The target is MORN repeat containing 2, from Euteleostomi.

Target sequence: MRTLTHKARCHSPRSAALSTAPSPASGSASAPSDSANPGLHHRCPPPFLCLRWACEERNLQVSYIFPNGDRYEGECCGSTEGVVVRRGMGKHTSASGVTYTGEWHDDKMNGRGTLEHPSGALYEGDFKDNMYHGTGTYSFSDGTKYCGSFSKNRLEGDGEFTDSQGLVWIGGFHNKAAPGLKLKLSM

Starting minibinder sequence: MSELERLLEELIEILEESKGVSREAIERAMEIADRIEDIKEEEDIDPHEYLEIVFRLFALMGSAIAYEEYGLPFDEEFKRRVIERLERLARRA

The two are predicted to dock like this:
């Protein structure tokens, strides 16, 4: 049972956490392993180098703890620069307890996702380059919420706002204000 | 004291001086929120904290409109909760 830990890390320069639990692939002594595979295949660039480039063909599932205490569990891939980046579905938990679960591209929150704060505040919707974007719902534990458009972390465009009493207000939302809020009758 | 703390205290002062339902006071408070946005990158303000302020002010505006235009009671408890939250944000801790 031998594990190719670097296979799971796909040559990340930050593979300092290579001792994290890779899948058991420390194969039997008769099966290939790092030190137990002295065969002729080591004369060519090791299959590991081919595997490095192959990581860019498919995301790998990893579990990683950053130096600042953040952690990531999810998919990643290698870039042409040999750097491992988050890509695909993954969960990032900050040291302060902020949790993102969703899509990643090039190490950024990008696509659909959910961001939850320790306070109970929750964003569910589109992200672009680590920012709230497109359509989403932002809610707080006191029952207030907004459902509508976001751009660069700001409210932008038409939307619905639910107040603490459960009344729904509709209108256009801008950086500065929501002029012309109208009560939406519940049906 | 930081610029963020100063703006948050100004925001609290505006909300406390209104007699509970003034749309004008909430509009002034929204202008303070704009100034907080102007400094958020310099002060490293979490976008979540900024949006929390904005959404709570929108809720107070809705409550004021509900009172003035629709005869519904103003939500004084929610206003109190908003002020308490702003006070916690203004404290450095």
């Amino acid at each position: 049972m031998r594990t190719l830990t670097h296979k799971a890390r796909c040559h990340s320069p930050r593979s300092a956490a290579l001792s994290t639990a890779p899948s058991p692939a420390s194969g039997s002594a008769s099966a290939p392993s790092d030190s137990a595979n002295p065969g002729l295949h080591h004369r060519c660039p090791p299959p590991f180098l081919c595997l490095r480039w192959a990581c860019e063909e498919r995301n790998l599932q990893v579990s990683y703890i950053f130096p600042n205490g953040d952690r990531y569990e999810g998919e990643c891939c290698g870039s042409t620069e040999g750097v491992v980046v988050r890509r695909g579905m993954g969960k990032h938990t900050s040291a302060s307890g902020v949790t993102y679960t969703g899509e990643w591209h090039d190490d950024k929150m990008n696509g659909r996702g959910t961001l939850e704060h320790p306070s109970g505040a929750l964003y569910e919707g589109d992200f672009k380059d680590n920012m709230y974007h497109g359509t989403g719902t932002y809610s707080f534990s006191d029952g207030t919420k907004y459902c509508g458009s976001f751009s660069k972390n700001r409210l932008e465009g038409d939307g619905e706002f639910t107040d603490s009493q459960g009344l729904v207000w509709i209108g256009g939302f801008h950086n500065k204000a929501a002029p012309g809020l109208k009560l939406k009758l519940s049906m | 004291m930081s610029e963020l703390e100063r703006l948050l205290e100004e925001l609290i002062e505006i909300l406390e001086e209104s007699k509970g339902v003034s749309r004008e006071a909430i509009e002034r408070a929204m202008e303070i929120a704009d100034r907080i946005e102007d400094i958020k990158e310099e002060e490293d303000i979490d976008p979540h904290e900024y949006l929390e302020i904005v959404f709570r002010l929108f809720a107070l505006m809705g409550s004021a409109i509900a009172y003035e235009e629709y005869g519904l009671p103003f939500d004084e408890e929610f206003k109190r909760r908003v002020i308490e939250r702003l006070e916690r944000l203004a404290r450095r801790a």

All structures and binding outcomes here are computed predictions, and none comes from an experiment.

The first variant, F78E in the binder's fourth helix, is predicted to leave affinity about as it is. The phenylalanine only grazes target D142, T144 and S164, so there is probably little to lose. Glutamate puts a negative charge near that of D142, without an evident penalty. The starting sequence remains the working design.

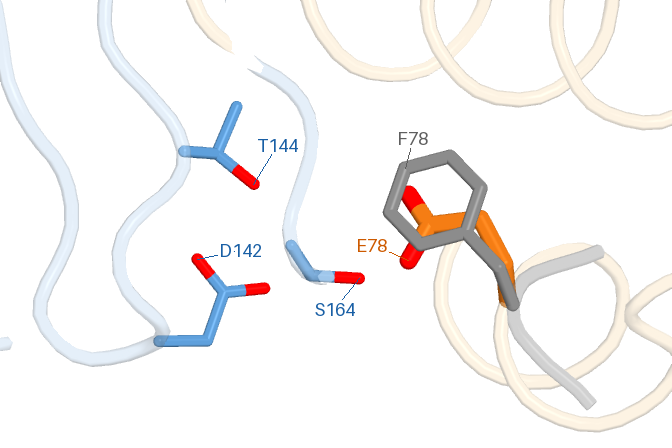
F78E beside target D142, T144 and S164, with the old side chain gray, the new one orange and target residues blue. Only one of the repeated predictions is pictured each time, with dashes for its possible hydrogen bonds; the discussion ignores those that don't recur across predictions.

For H48A, in the third helix, the computed outcome is a loss of binding. Histidine hydrogen-bonds to target H117 and Y138 and rests against both, whereas alanine only touches H117. A lone methyl group may fill too little of this site, and H48 stays.

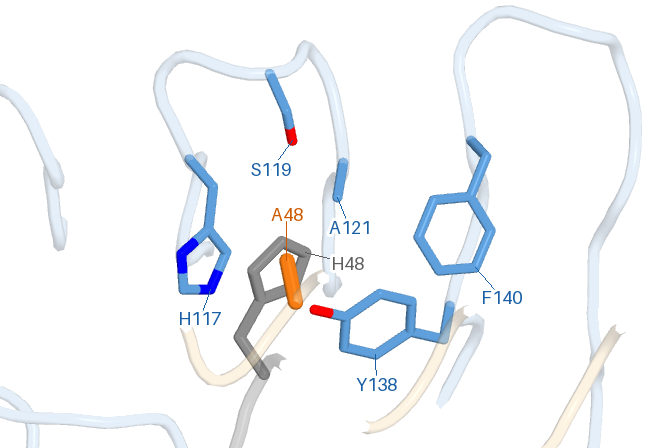
H48A with target H117, Y138 and their neighbours.

Modelling F55K, also in helix 3, suggests far poorer binding. The phenylalanine lies among target Y138, F140, Y146, F150 and L155, and with lysine the binder cannot be placed reliably at all. This largely aromatic patch probably offers nothing to offset the cost of burying a charge. F55 is retained.

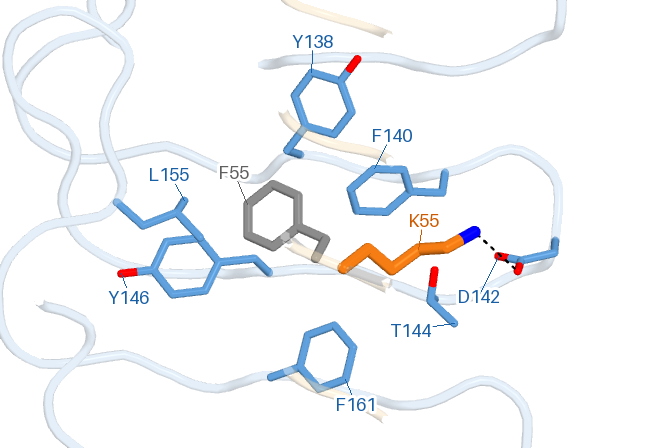
F55K among target Y138, F140, Y146 and L155.

H48N weakens predicted affinity and is set aside. Asparagine still touches target H117 and hydrogen-bonds to Y138, but the bond to H117 goes. Elsewhere, binder F55 loses target F150, and binder D75 loses its bond to target S164. Keeping a polar link to Y138 is apparently not enough.

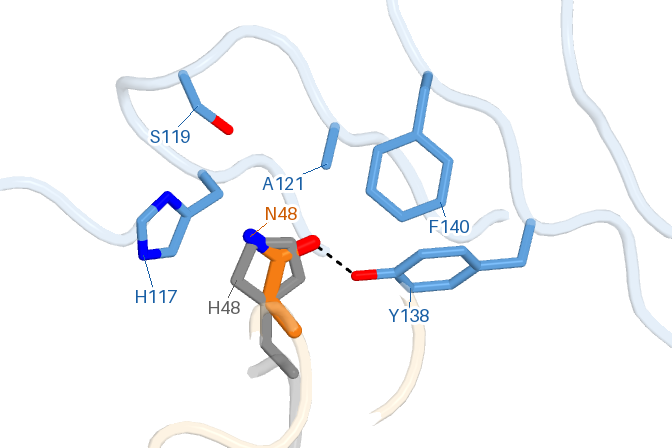
H48N near target H117 and Y138.

The expected outcome of R56H, in helix 3, is little change in binding. Arginine leans on target F140, while histidine only brushes D142 and T144, and the binder shifts on the target. That arginine contact seems dispensable, but with no gain the working design keeps R56.

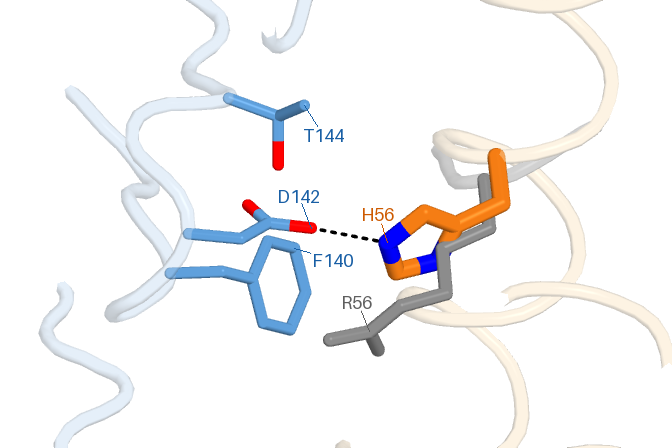
R56H alongside target F140, D142 and T144.

Modelling P47L, at the start of helix 3, suggests better binding. Proline touches target N153, and leucine keeps that contact while also reaching Y132. The added nonpolar contact with the tyrosine ring plausibly outweighs the packing lost between binder H48 and target Y138, and between binder F55 and target F150. P47L enters the working design.

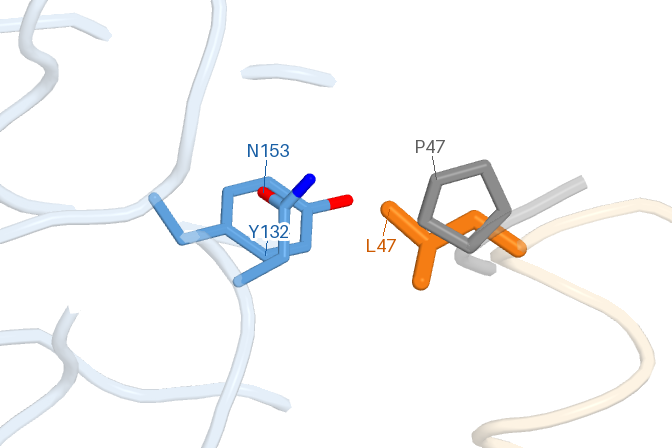
P47L with target Y132 and N153.

Y70L, at the far end of helix 3, lowers predicted affinity. Tyrosine lies against target W169 and L183, but leucine finds no lasting partner. The binder shifts, and new packing of its E37 against target R154 does not make up the difference. Hydrophobicity alone seems insufficient at position 70, so tyrosine stays.

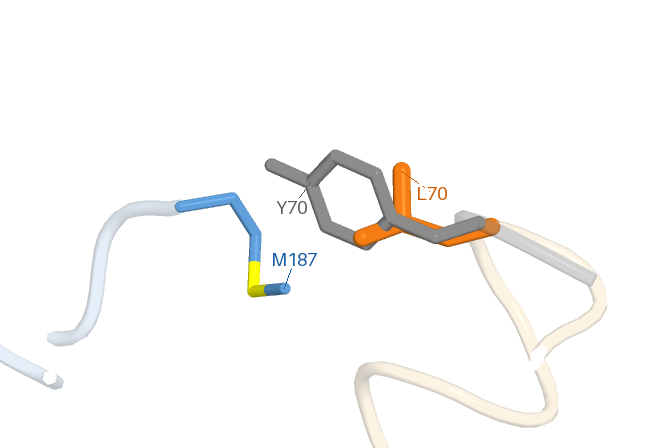
Y70L near target M187, with the old binder superimposed on the new pose.

For Y70A, the computed outcome is a large loss of binding. Alanine holds neither target W169 nor L183, and the binder moves again. Its R56 gains a hydrogen bond to target T144, but its F58 leaves target F161 and A178, and its I65 leaves W169. The tyrosine, which is kept, may therefore help seat much of the helix.

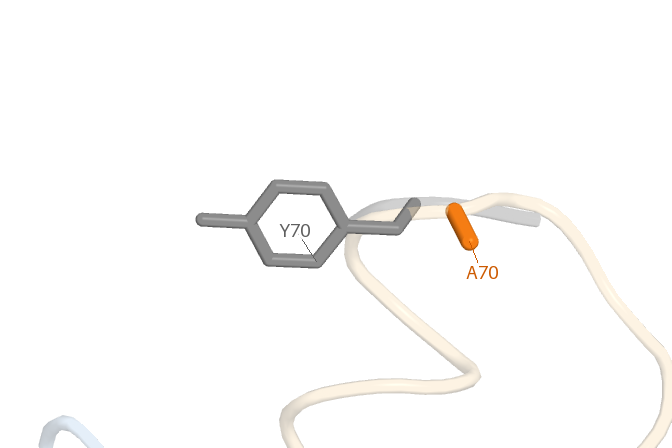
Y70A with the old binder superimposed on the new pose and no target residue near enough to draw.

Modelling H48V suggests better binding. Valine gives up the hydrogen bond to target Y138, stays against H117 and adds contact with S28. Along the helix, binder L51 trades target Y132 for F140 and binder F55 gains target T144 and K145, while binder R56 and D75 let go of target F140 and S164, respectively. Taken with alanine and asparagine, which were tried before P47L, this suggests that compact nonpolar bulk matters more here than hydrogen bonding. H48V is carried forward.

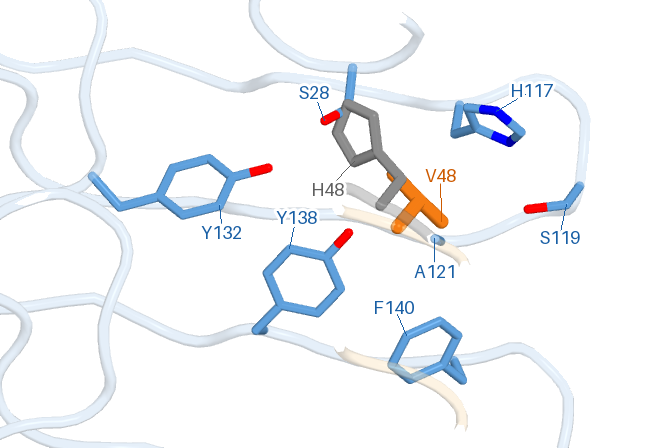
H48V surrounded by target S28, H117, Y132 and Y138.

G62A, within helix 3, improves predicted affinity. Glycine scarcely reaches target W169, whereas alanine sets a methyl group against it. Alanine also favors helical structure more than glycine does, so both packing and helix stability may contribute. The substitution joins the working design.

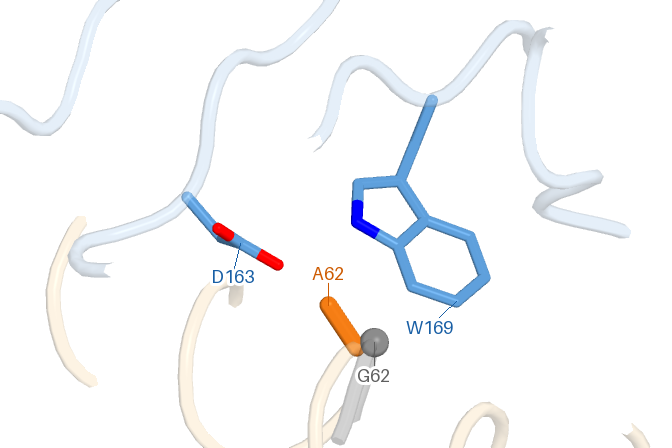
G62A next to target D163 and W169.

The expected outcome of Y70H is essentially unchanged binding. Histidine loses target W169 but still rests on L183. Leucine and alanine held neither, so a flat ring that reaches L183 may be what counts. The working design keeps Y70.

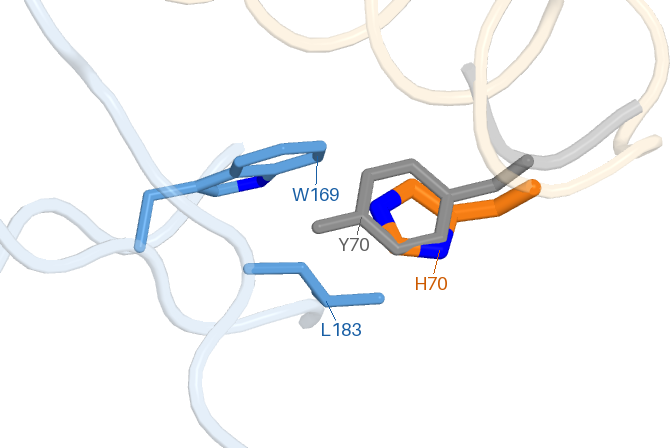
Y70H with target W169 and L183.

Modelling Y70M suggests far poorer binding. Methionine has no stable hold on target W169 or L183, and binder L51, F55 and D75 lose their respective contacts with target F140, T144 and Q165. A flexible nonpolar chain appears to be a poor stand-in for a rigid ring, and the variant is dropped.

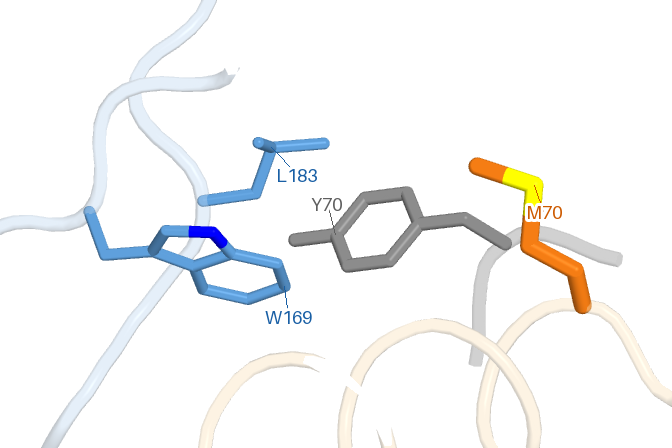
Y70M with target W169 and L183.

Y70R sharply weakens predicted affinity. Arginine loses target W169 and only skims L183, while binder E37, L51 and F58 part from target N175, F140 and K176, respectively. A long, charged side chain is probably ill suited to this nonpolar surface. Tyrosine again stays.

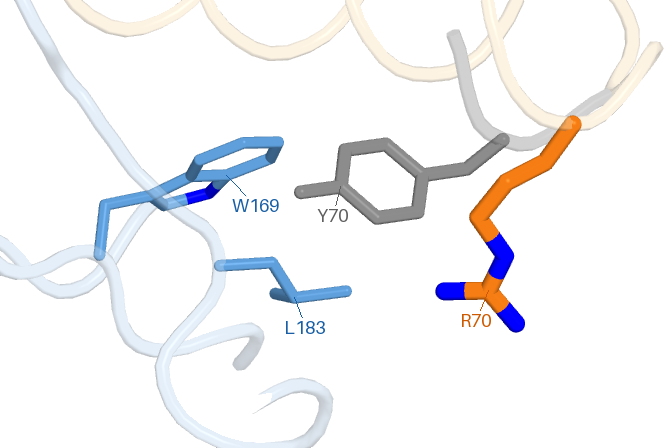
Y70R with target W169 and L183.

For L47I, the computed outcome is a large loss of binding. Isoleucine keeps target N153 but misses Y132, and the hydrogen bond from binder E37 to target N175 disappears. Branching nearer the backbone may keep the side chain from reaching the tyrosine, though these contacts do not fully explain so large an effect. L47 is retained.

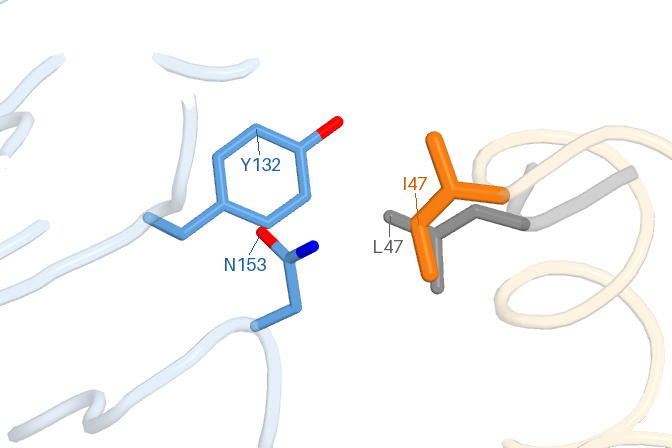
L47I beside target Y132 and N153.

Modelling F78Y suggests better binding. In the working design, the phenylalanine now rests on target S164. Tyrosine preserves that contact, lies against D142 and hydrogen-bonds to it. Its hydroxyl can donate to the carboxylate, which neither phenylalanine nor the charged glutamate tried earlier can do, and this likely explains the gain. F78Y is adopted.

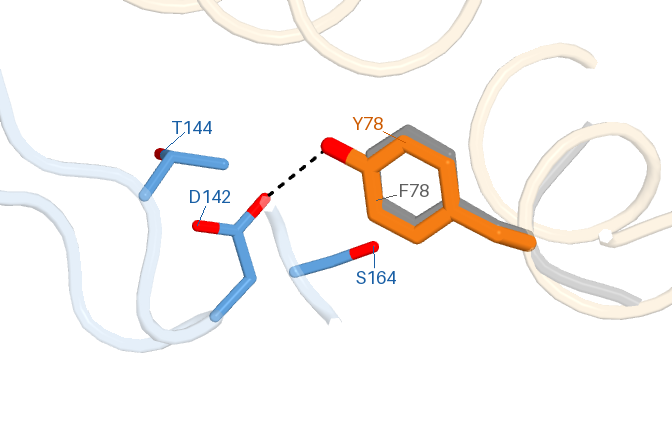
F78Y near target D142, T144 and S164.

A62Y reduces predicted affinity. Where alanine touches only target W169, tyrosine also meets F161 and L181 and hydrogen-bonds to the backbone of A178. Binder D34, E37 and Y50 gain polar links to target K176 as well. However, binder E37, Y70 and D75 lose their hydrogen bonds to target N175, the L183 backbone and Q165, respectively. The bulky ring may disturb the fit elsewhere, a reminder that added contacts need not improve a design. A62 stays.

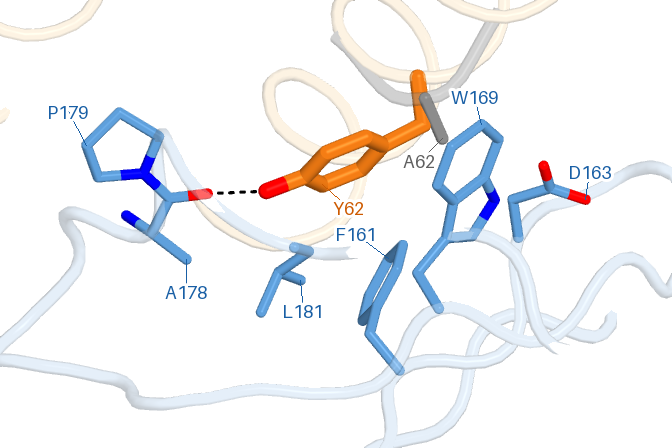
A62Y among target F161, W169, A178 and L181.

The expected outcome of D75Q, in the loop between helices 3 and 4, is little change in binding. Both side chains hydrogen-bond to target Q165, and glutamine also packs against it, but binder Y70 loses its bond to the backbone of target L183. The effects may roughly cancel, and D75 is kept.

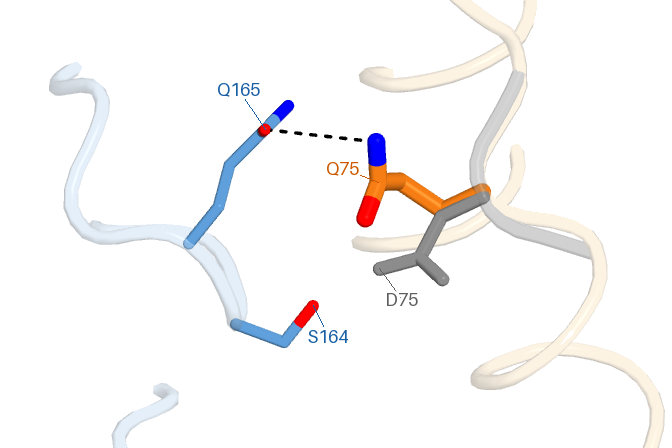
D75Q alongside target S164 and Q165.

The best design overall carries P47L, H48V, G62A and F78Y. It is predicted to bind far better than the starting design, with a confidently modelled interface.

Final sequence: MSELERLLEELIEILEESKGVSREAIERAMEIADRIEDIKEEEDIDLVEYLEIVFRLFALMASAIAYEEYGLPFDEEYKRRVIERLERLARRA

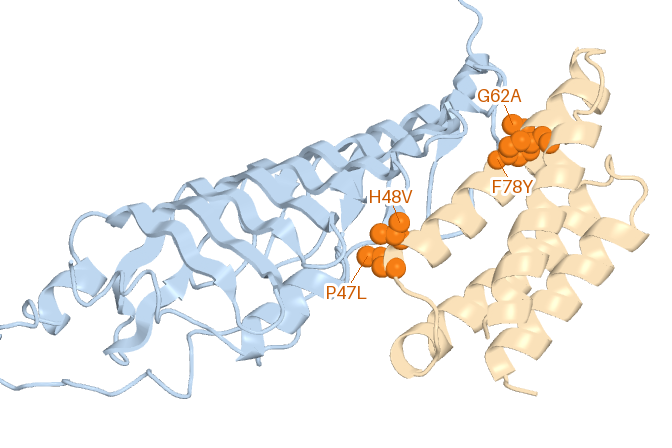
The whole final complex, with the target pale blue, the binder pale orange and side chains that differ from the start as orange spheres.

The predictions favor a binder that lays a mostly nonpolar helix across the target's aromatic-rich strands. At its center, binder F55 sits among target Y138, F140, Y146, L155 and F161. It is flanked by binder L51, on target Y138 and F140, and binder F58, on target L155, F161 and F173, although neither flanking position was varied. Near the start of that helix, the favored residues are leucine at 47, reaching target Y132, and valine at 48, against target H117. Further along, they are a small alanine at 62, against target W169, and a ring at 70, tyrosine or histidine, that holds target L183.

Around this core, the models favor a tyrosine at binder position 78 to hydrogen-bond with target D142, while positions 56 and 75 tolerate the substitutions tried. They disfavor lysine at 55, isoleucine at 47, alanine or asparagine at 48, a bulky ring at 62, and every nonaromatic replacement tried at 70.